Fitting a minibinder to a putative pre-16S rRNA nuclease

A protein surface rich in lysine and arginine poses an awkward chemical problem. Its side chains are long, flexible and comfortable in water, so a binder has to repay the cost of pinning them down and displacing that water. The site here, on a putative pre-16S rRNA nuclease, combines such a basic helix with a loop of mixed charged, polar and nonpolar residues.

Target sequence: MTSQTLLAFDFGTKRIGAAVGQSITCTANILNTIPAKEGIPNWDTIEALLKEWQPDTVIVGLPLNMDGTENELCRRAKKFGNRIHGRFRVPVEMFDERLTTREAKELAWEEGHKGNYANDPVDSIAARLILESWWRQHPPTP

Starting minibinder, 70 residues: QRPFTSEERYLLQVAEAALLDYADDLGEILLAARAGPGARRRARAEIRALERHTVRLYTAAMRELRRSRQ

This is the structural model for those sequences.
Amino acid sequence: MTSQTLLAFDFGTKRIGAAVGQSITCTANILNTIPAKEGIPNWDTIEALLKEWQPDTVIVGLPLNMDGTENELCRRAKKFGNRIHGRFRVPVEMFDERLTTREAKELAWEEGHKGNYANDPVDSIAARLILESWWRQHPPTP
Amino acid sequence: QRPFTSEERYLLQVAEAALLDYADDLGEILLAARAGPGARRRARAEIRALERHTVRLYTAAMRELRRSRQ
């Protein structure tokens, strides 16, 4: 039974959501949302997260249209993932965000609006959903 | 004269990324344009859009940097 640490990003042009999780327990926790300018984060912030958590794999959400076609945000999300791989030599996987369930999205939305957060955590809650959905599609082996 | 602040370094990273992304995207557009005259016409439109995006992002970042350094 091999433990894996996963770091997930919900890419956006103004904000990038982040979450970290452990495959052995299939649990995920939100991290601080990362500011971005036109999809460009402070890469020192990304590097600090990678050093702190030392993830085995980084998961980046791919925000496909519901009909499965790509849009401009998908292109930018792929570029973000490629930059993480190129800069930090960490394996990166893209995750089809359509694989999250409506129920999970509703619960995450409610959680993001009920808390007394200094900033809006909705994007990082979305990153946690990516990890939870990832494990449904890629169940860890005992 | 003085060292750049953390925010000023980030603005430089944004300006740098705008230029690097321009170079990468332009290369892809020009390669695709080799398919023929129809592809070249589409490439011209794509290049105009790419230029507008790049100029907007680069100049916004540099304007903010200059304000911070005055």
């Amino acid at each position: 039974m091999t433990s894996q640490t996963l770091l997930a990003f919900d890419f956006g042009t103004k904000r990038i959501g982040a979450a970290v999780g452990q495959s052995i327990t299939c649990t995920a926790n939100i991290l601080n949302t990362i500011p971005a300018k036109e999809g460009i984060p402070n890469w020192d912030t990304i590097e600090a997260l990678l050093k702190e958590w030392q993830p085995d794999t980084v998961i980046v959400g791919l925000p496909l249209n519901m009909d499965g076609t790509e849009n401009e945000l998908c292109r930018r999300a792929k570029k973000f993932g490629n930059r993480i791989h190129g800069r930090f030599r960490v394996p990166v996987e893209m995750f089809d965000e359509r694989l999250t369930t409506r129920e999970a999205k509703e619960l995450a939305w409610e959680e993001g609006h009920k808390g007394n957060y200094a900033n809006d955590p909705v994007d990082s809650i979305a990153a946690r959903l990516i990890l939870e959905s990832w494990w449904r599609q890629h169940p860890p082996t005992p | 004269q003085r060292p750049f602040t953390s925010e000023e370094r980030y603005l430089l990273q944004v300006a740098e990324a705008a230029l690097l992304d321009y170079a990468d995207d332009l290369g892809e557009i020009l390669l695709a344009a080799r398919a023929g005259p129809g592809a070249r016409r589409r490439a011209r439109a794509e290049i105009r859009a790419l230029e507008r995006h790049t100029v907007r992002l680069y100049t916004a970042a540099m304007r903010e940097l200059r304000r911070s350094r005055q």

The binder lays its first helix across the site, while its second helix meets the loop. All structures and binding changes here are computed predictions, not measurements. Each candidate is made from the best design so far, called the parent, and compared with it.

The first candidate changes V to K at position 14, where the first helix rests against the target's K37 and I40. Is it predicted to be a worse binder than the parent?

Result: Yes, it is predicted to bind worse. No reliable bound arrangement emerges. Lysine probably suffers from bringing a positive charge up against nonpolar I40 and the like-charged K37.

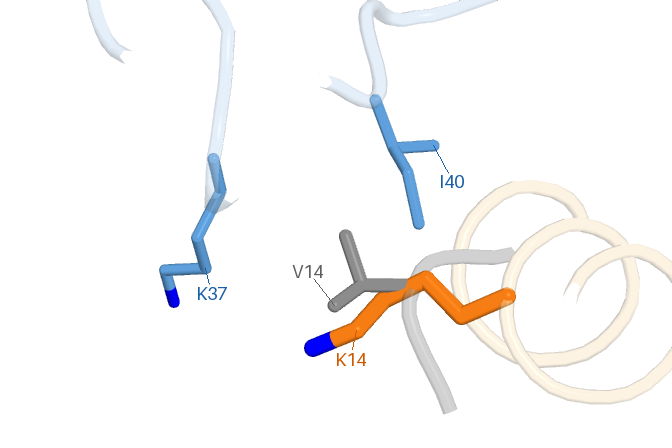
V to K at binder position 14, with the old side chain in gray, the new one in orange and target residues K37 and I40 in blue. Here and below, any dashes link polar atoms that lie close in one sampled model; the discussion ignores those that don't recur across predictions.

A turn along the helix, the binder's A17 also touches target I40. Does predicted binding improve with A to P at position 17?

Result: No, it gets worse. The binder's placement becomes uncertain. Proline lacks the backbone hydrogen that a helix uses to bond with itself, so it likely distorts this one.

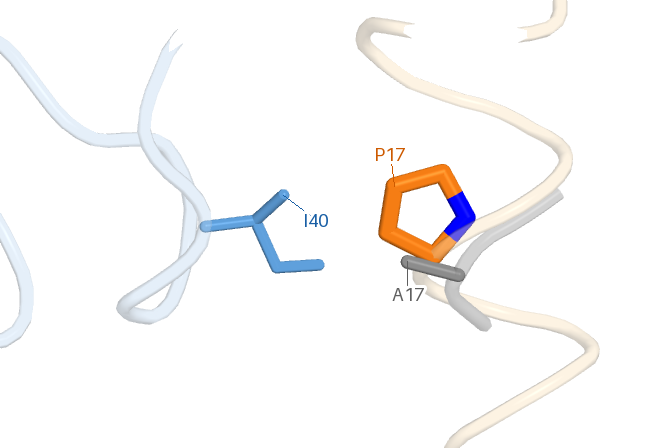
A to P at position 17, overlaid on the parent's pose beside target I40.

The binder's Y10 lies against target K37, I40, P41 and N42, and hydrogen bonds to the backbone of K37 and I40. Does Y to W at position 10 undermine the parent's modelled binding?

Result: No, it builds on it greatly, and this candidate becomes the parent. Tryptophan covers target P35, A36, K37, P41 and N42 and hydrogen bonds to the backbone of I40 and P41. The binder's S6 also gains hydrogen bonds to target N42. The broader ring seems to fit more of the loop while still offering a hydrogen bond donor.

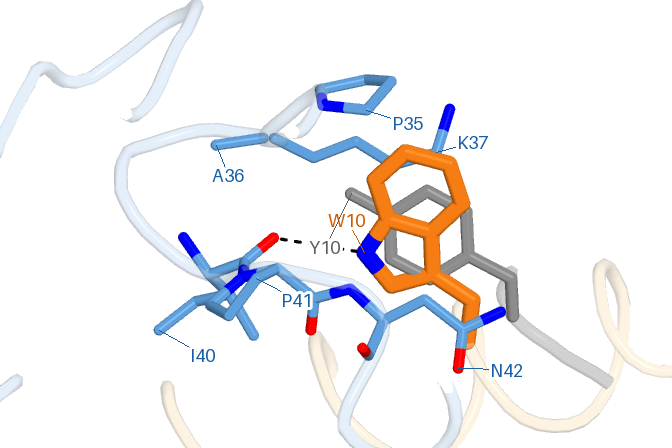
Y to W at position 10, with target P35, A36, K37, I40, P41 and N42.

In this parent, V14 still sits against target K37 and I40. Is binding predicted to be tighter, looser or the same with V to D at position 14?

Result: Much looser. The complex has no dependable structure. Although a lysine is nearby, aspartate is costly to shield from water and probably cannot replace valine's nonpolar contact.

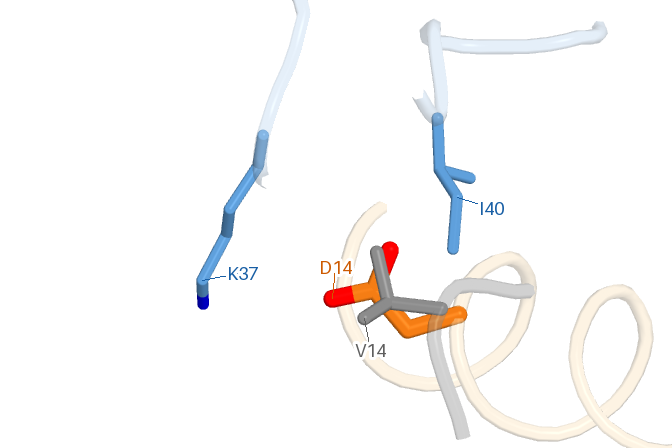
V to D at position 14, with target K37 and I40.

Changing V to E at position 14 puts a longer acid where valine meets target K37 and I40. Is this candidate expected to bind worse than the parent?

Result: Yes, far worse. It finds no convincing position on the target. With both signs of charge faring poorly, this spot appears to want a hydrocarbon against I40 and the stem of K37.

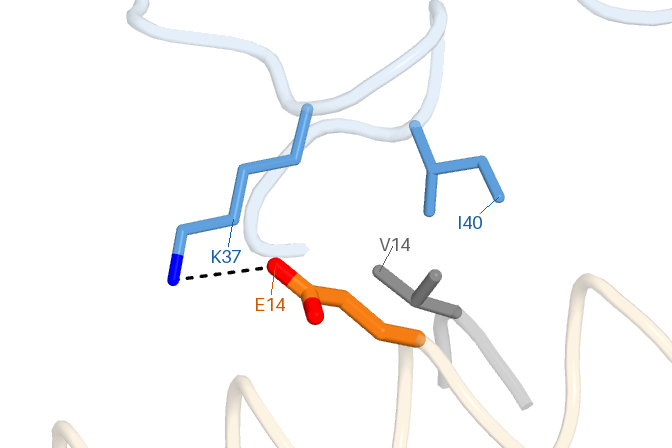
V to E at position 14, with target K37 and I40.

The binder's D21 faces the target's basic helix, forming salt bridges with K79 and R83. Is binding predicted to be better with D to S at position 21?

Result: No, far worse. The prediction settles on no clear binding mode. Short, neutral serine likely gives up the attraction to these residues with no neighbouring acid placed to take over.

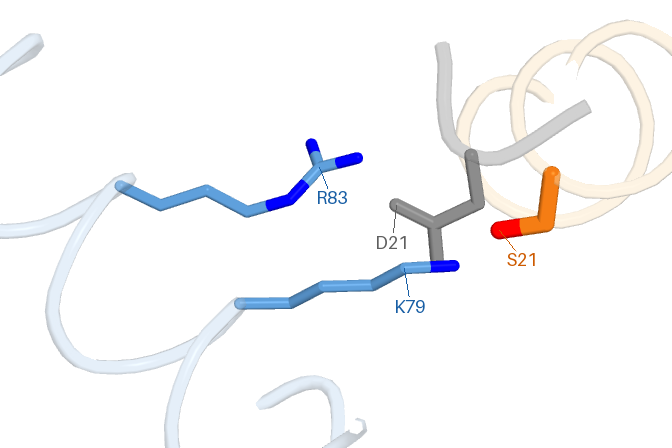
D to S at position 21, with target K79 and R83.

The next candidate combines E to R at position 16 with D to N at position 21. In the parent, E16 pairs with target R87, and D21 with target K79 and R83. Do these substitutions undermine the computed binding?

Result: Yes, severely. No trustworthy contacts can be read. Removing both acids and adding a positive charge near R87 plausibly spoils the charge match, though the blame cannot be divided between them.

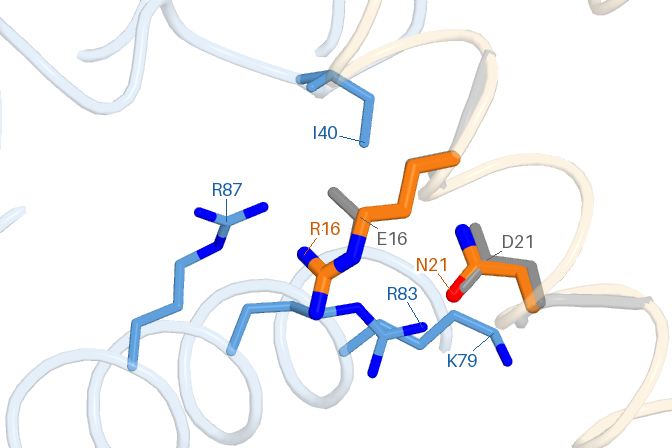
E to R at position 16 and D to N at position 21, overlaid on the parent's pose with target I40, K79, R83 and R87.

Now D to N at position 21 comes with D to E at position 24. The parent's D21 bridges to target K79 and R83, while its D24 only grazes K79. What is the predicted verdict: tighter, looser or the same?

Result: Tighter, and both substitutions carry forward. N21 rests on K79 and hydrogen bonds to R83, while E24 forms salt bridges with both. Glutamate's extra reach may let position 24 take over the charge pairing, but neither substitution is tested alone.

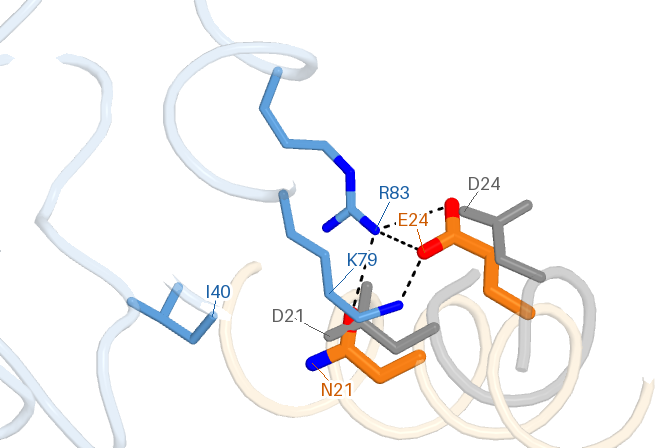
D to N at position 21 and D to E at position 24, with target I40, K79 and R83.

Farther along the first helix, E28 forms a salt bridge with target R75. Does E to Q at position 28 make a worse predicted binder than the parent?

Result: Yes, a much worse one. Glutamine keeps no lasting contact with the target. Since the two side chains are similar in size, the missing charge is the likely cause.

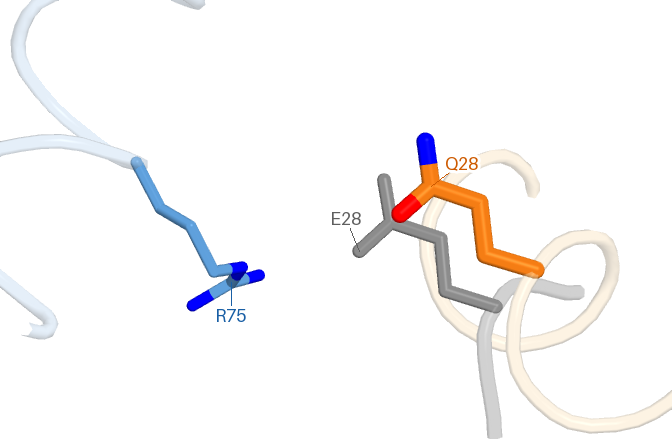
E to Q at position 28, with target R75.

The binder's S6 hydrogen bonds to target N42, and E64, on its second helix, brushes target K37. Does modelled binding improve with S to D at position 6 and E to M at position 64?

Result: No, it is far worse. The binder cannot be placed with confidence. Aspartate might disturb the bonds to N42 or repel the target's nearby D44, but the methionine could also contribute.

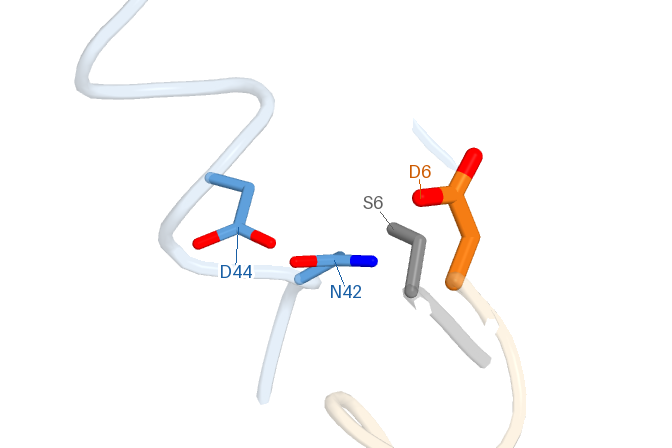
S to D at position 6, overlaid on the parent's pose with target N42 and D44.

The parent's R9 makes a salt bridge with target D44, and its V14 contacts target K37 and I40. Do R to N at position 9 and V to L at position 14 together undermine predicted binding?

Result: Yes, badly. N9 hardly reaches D44. L14 keeps valine's partners, but the binder's L11 loses its contact with K37. The lost salt bridge, the bulkier leucine or both may be responsible.

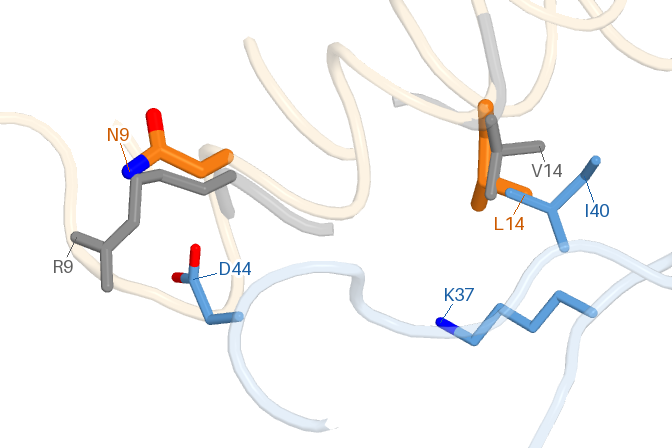
R to N at position 9 and V to L at position 14, with target K37, I40 and D44.

The binder's W10 spreads over the target loop between P35 and N42. Should we expect tighter, looser or unchanged binding from W to R at position 10?

Result: Far looser in the prediction, with no well-defined complex. Arginine can donate hydrogen bonds, but it presumably misses the broad aromatic contact and sits uneasily beside target K37.

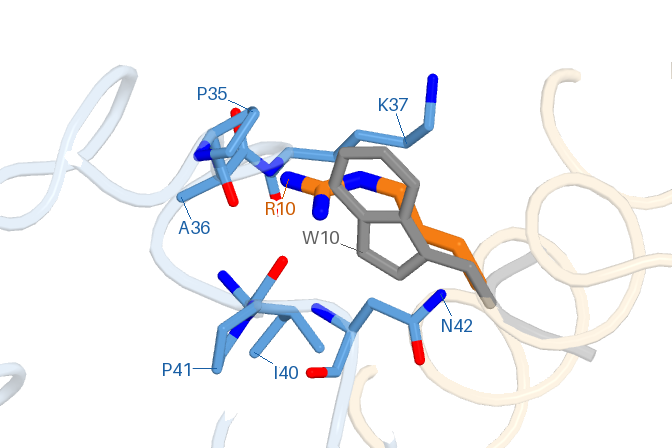
W to R at position 10, overlaid on the parent's pose with target P35, A36, K37, I40, P41 and N42.

Near the start of the first helix, E7 makes only glancing contact with target K37. Is the binder predicted to be worse after E to D at position 7?

Result: No, it comes out about the same, and the parent stays. The shorter acid has no persistent target contact, which suggests that the original touch contributes little.

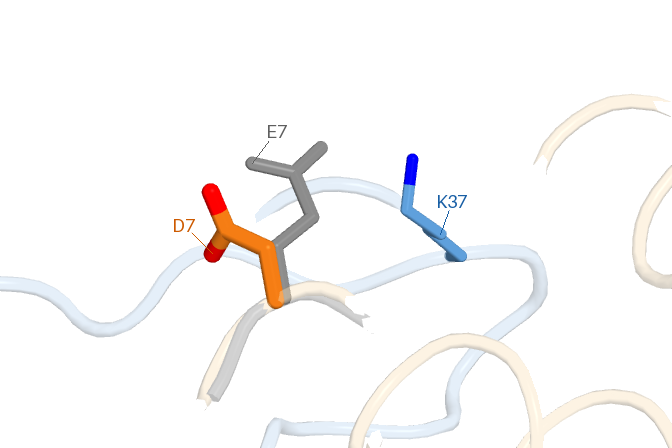
E to D at position 7, with target K37.

The parent's N21 leans on target K79 and hydrogen bonds to target R83. Is computed binding better with N to Y at position 21?

Result: No, about the same, so asparagine remains. Tyrosine gives up the hydrogen bond and lies against target I40 and K79. The added packing may offset the loss, particularly with the binder's E24 there to supply charge.

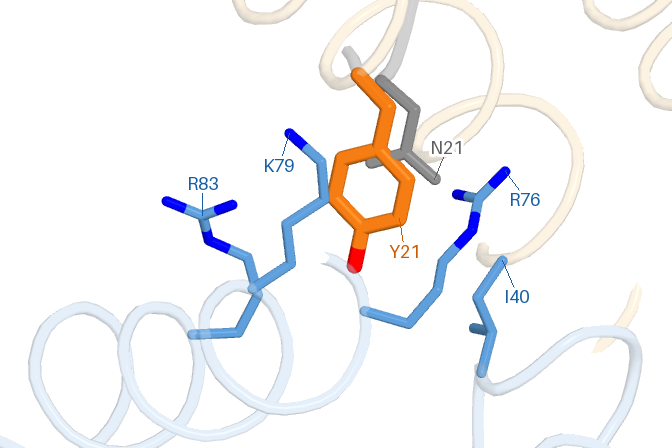
N to Y at position 21, with target I40, R76, K79 and R83.

The binder's D25 forms salt bridges with target R75 and K79. Does D to Q at position 25 undermine the parent's predicted hold?

Result: Yes, sharply. The bound arrangement is left unresolved. A neutral amide is probably a poor replacement for an acid held between positive side chains.

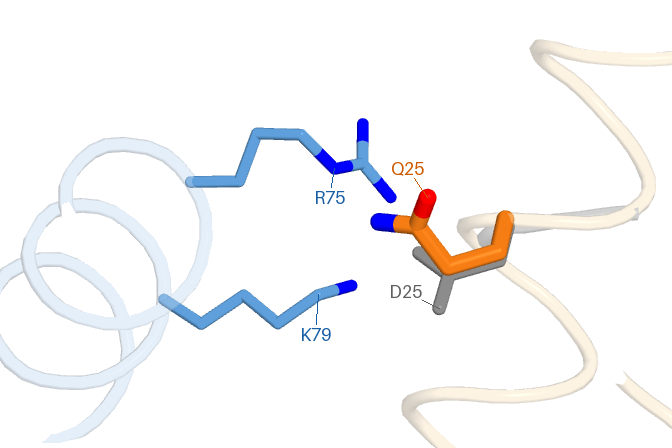
D to Q at position 25, overlaid on the parent's pose with target R75 and K79.

On the binder's second helix, L57 touches E38 in the target loop. Does L to M at position 57 leave modelled binding tighter, looser or the same?

Result: Tighter, and the substitution is kept. Methionine still contacts E38, and the binder's E64 gains a salt bridge with target K37. The flexible, unbranched side chain may help the helix settle, though the contact at position 57 does not itself explain the gain.

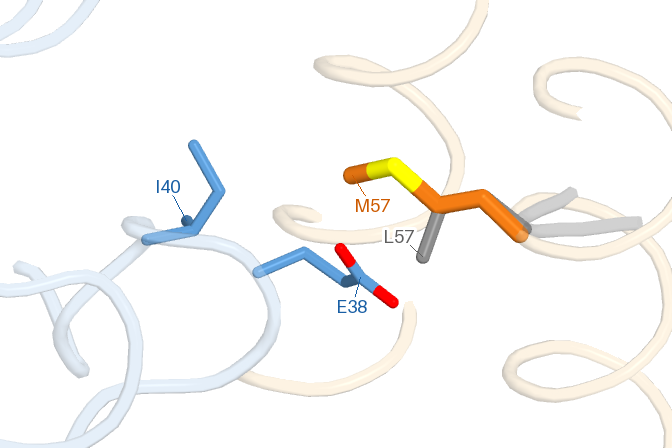
L to M at position 57, with target E38 and I40.

This last candidate is the best overall, with a confidently modelled interface and far better predicted binding than the start. It carries Y to W at position 10, D to N at position 21, D to E at position 24 and L to M at position 57.

Final sequence: QRPFTSEERWLLQVAEAALLNYAEDLGEILLAARAGPGARRRARAEIRALERHTVRMYTAAMRELRRSRQ

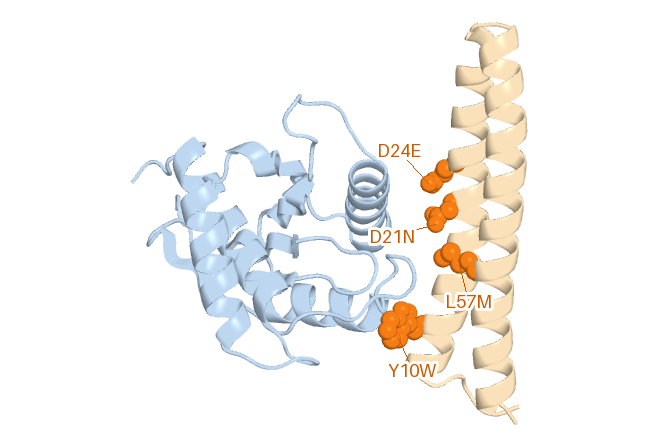
The whole final complex, with the target in pale blue, the binder in pale orange and side chains that differ from the start as orange spheres.

Against the target's loop, the predictions favor close packing supported by hydrogen bonds. That means tryptophan at binder position 10, valine at 14 and helix-friendly alanine at 17, with methionine at 57 beside target E38. The binder's S6 and R9 engage target N42 and D44 and look worth keeping, although each is changed only as part of a pair.

Against the basic helix, the predictions favor acids that can reach their partners: binder E16 for R87, E24 for K79 and R83, D25 for R75 and K79, and E28 for R75. Binder position 7 accepts either acid, and position 21 takes asparagine or tyrosine with E24 present. The changes to avoid are a charge at 14, arginine at 10, proline at 17, and removing an acid from the face that meets the basic helix without another to take its place.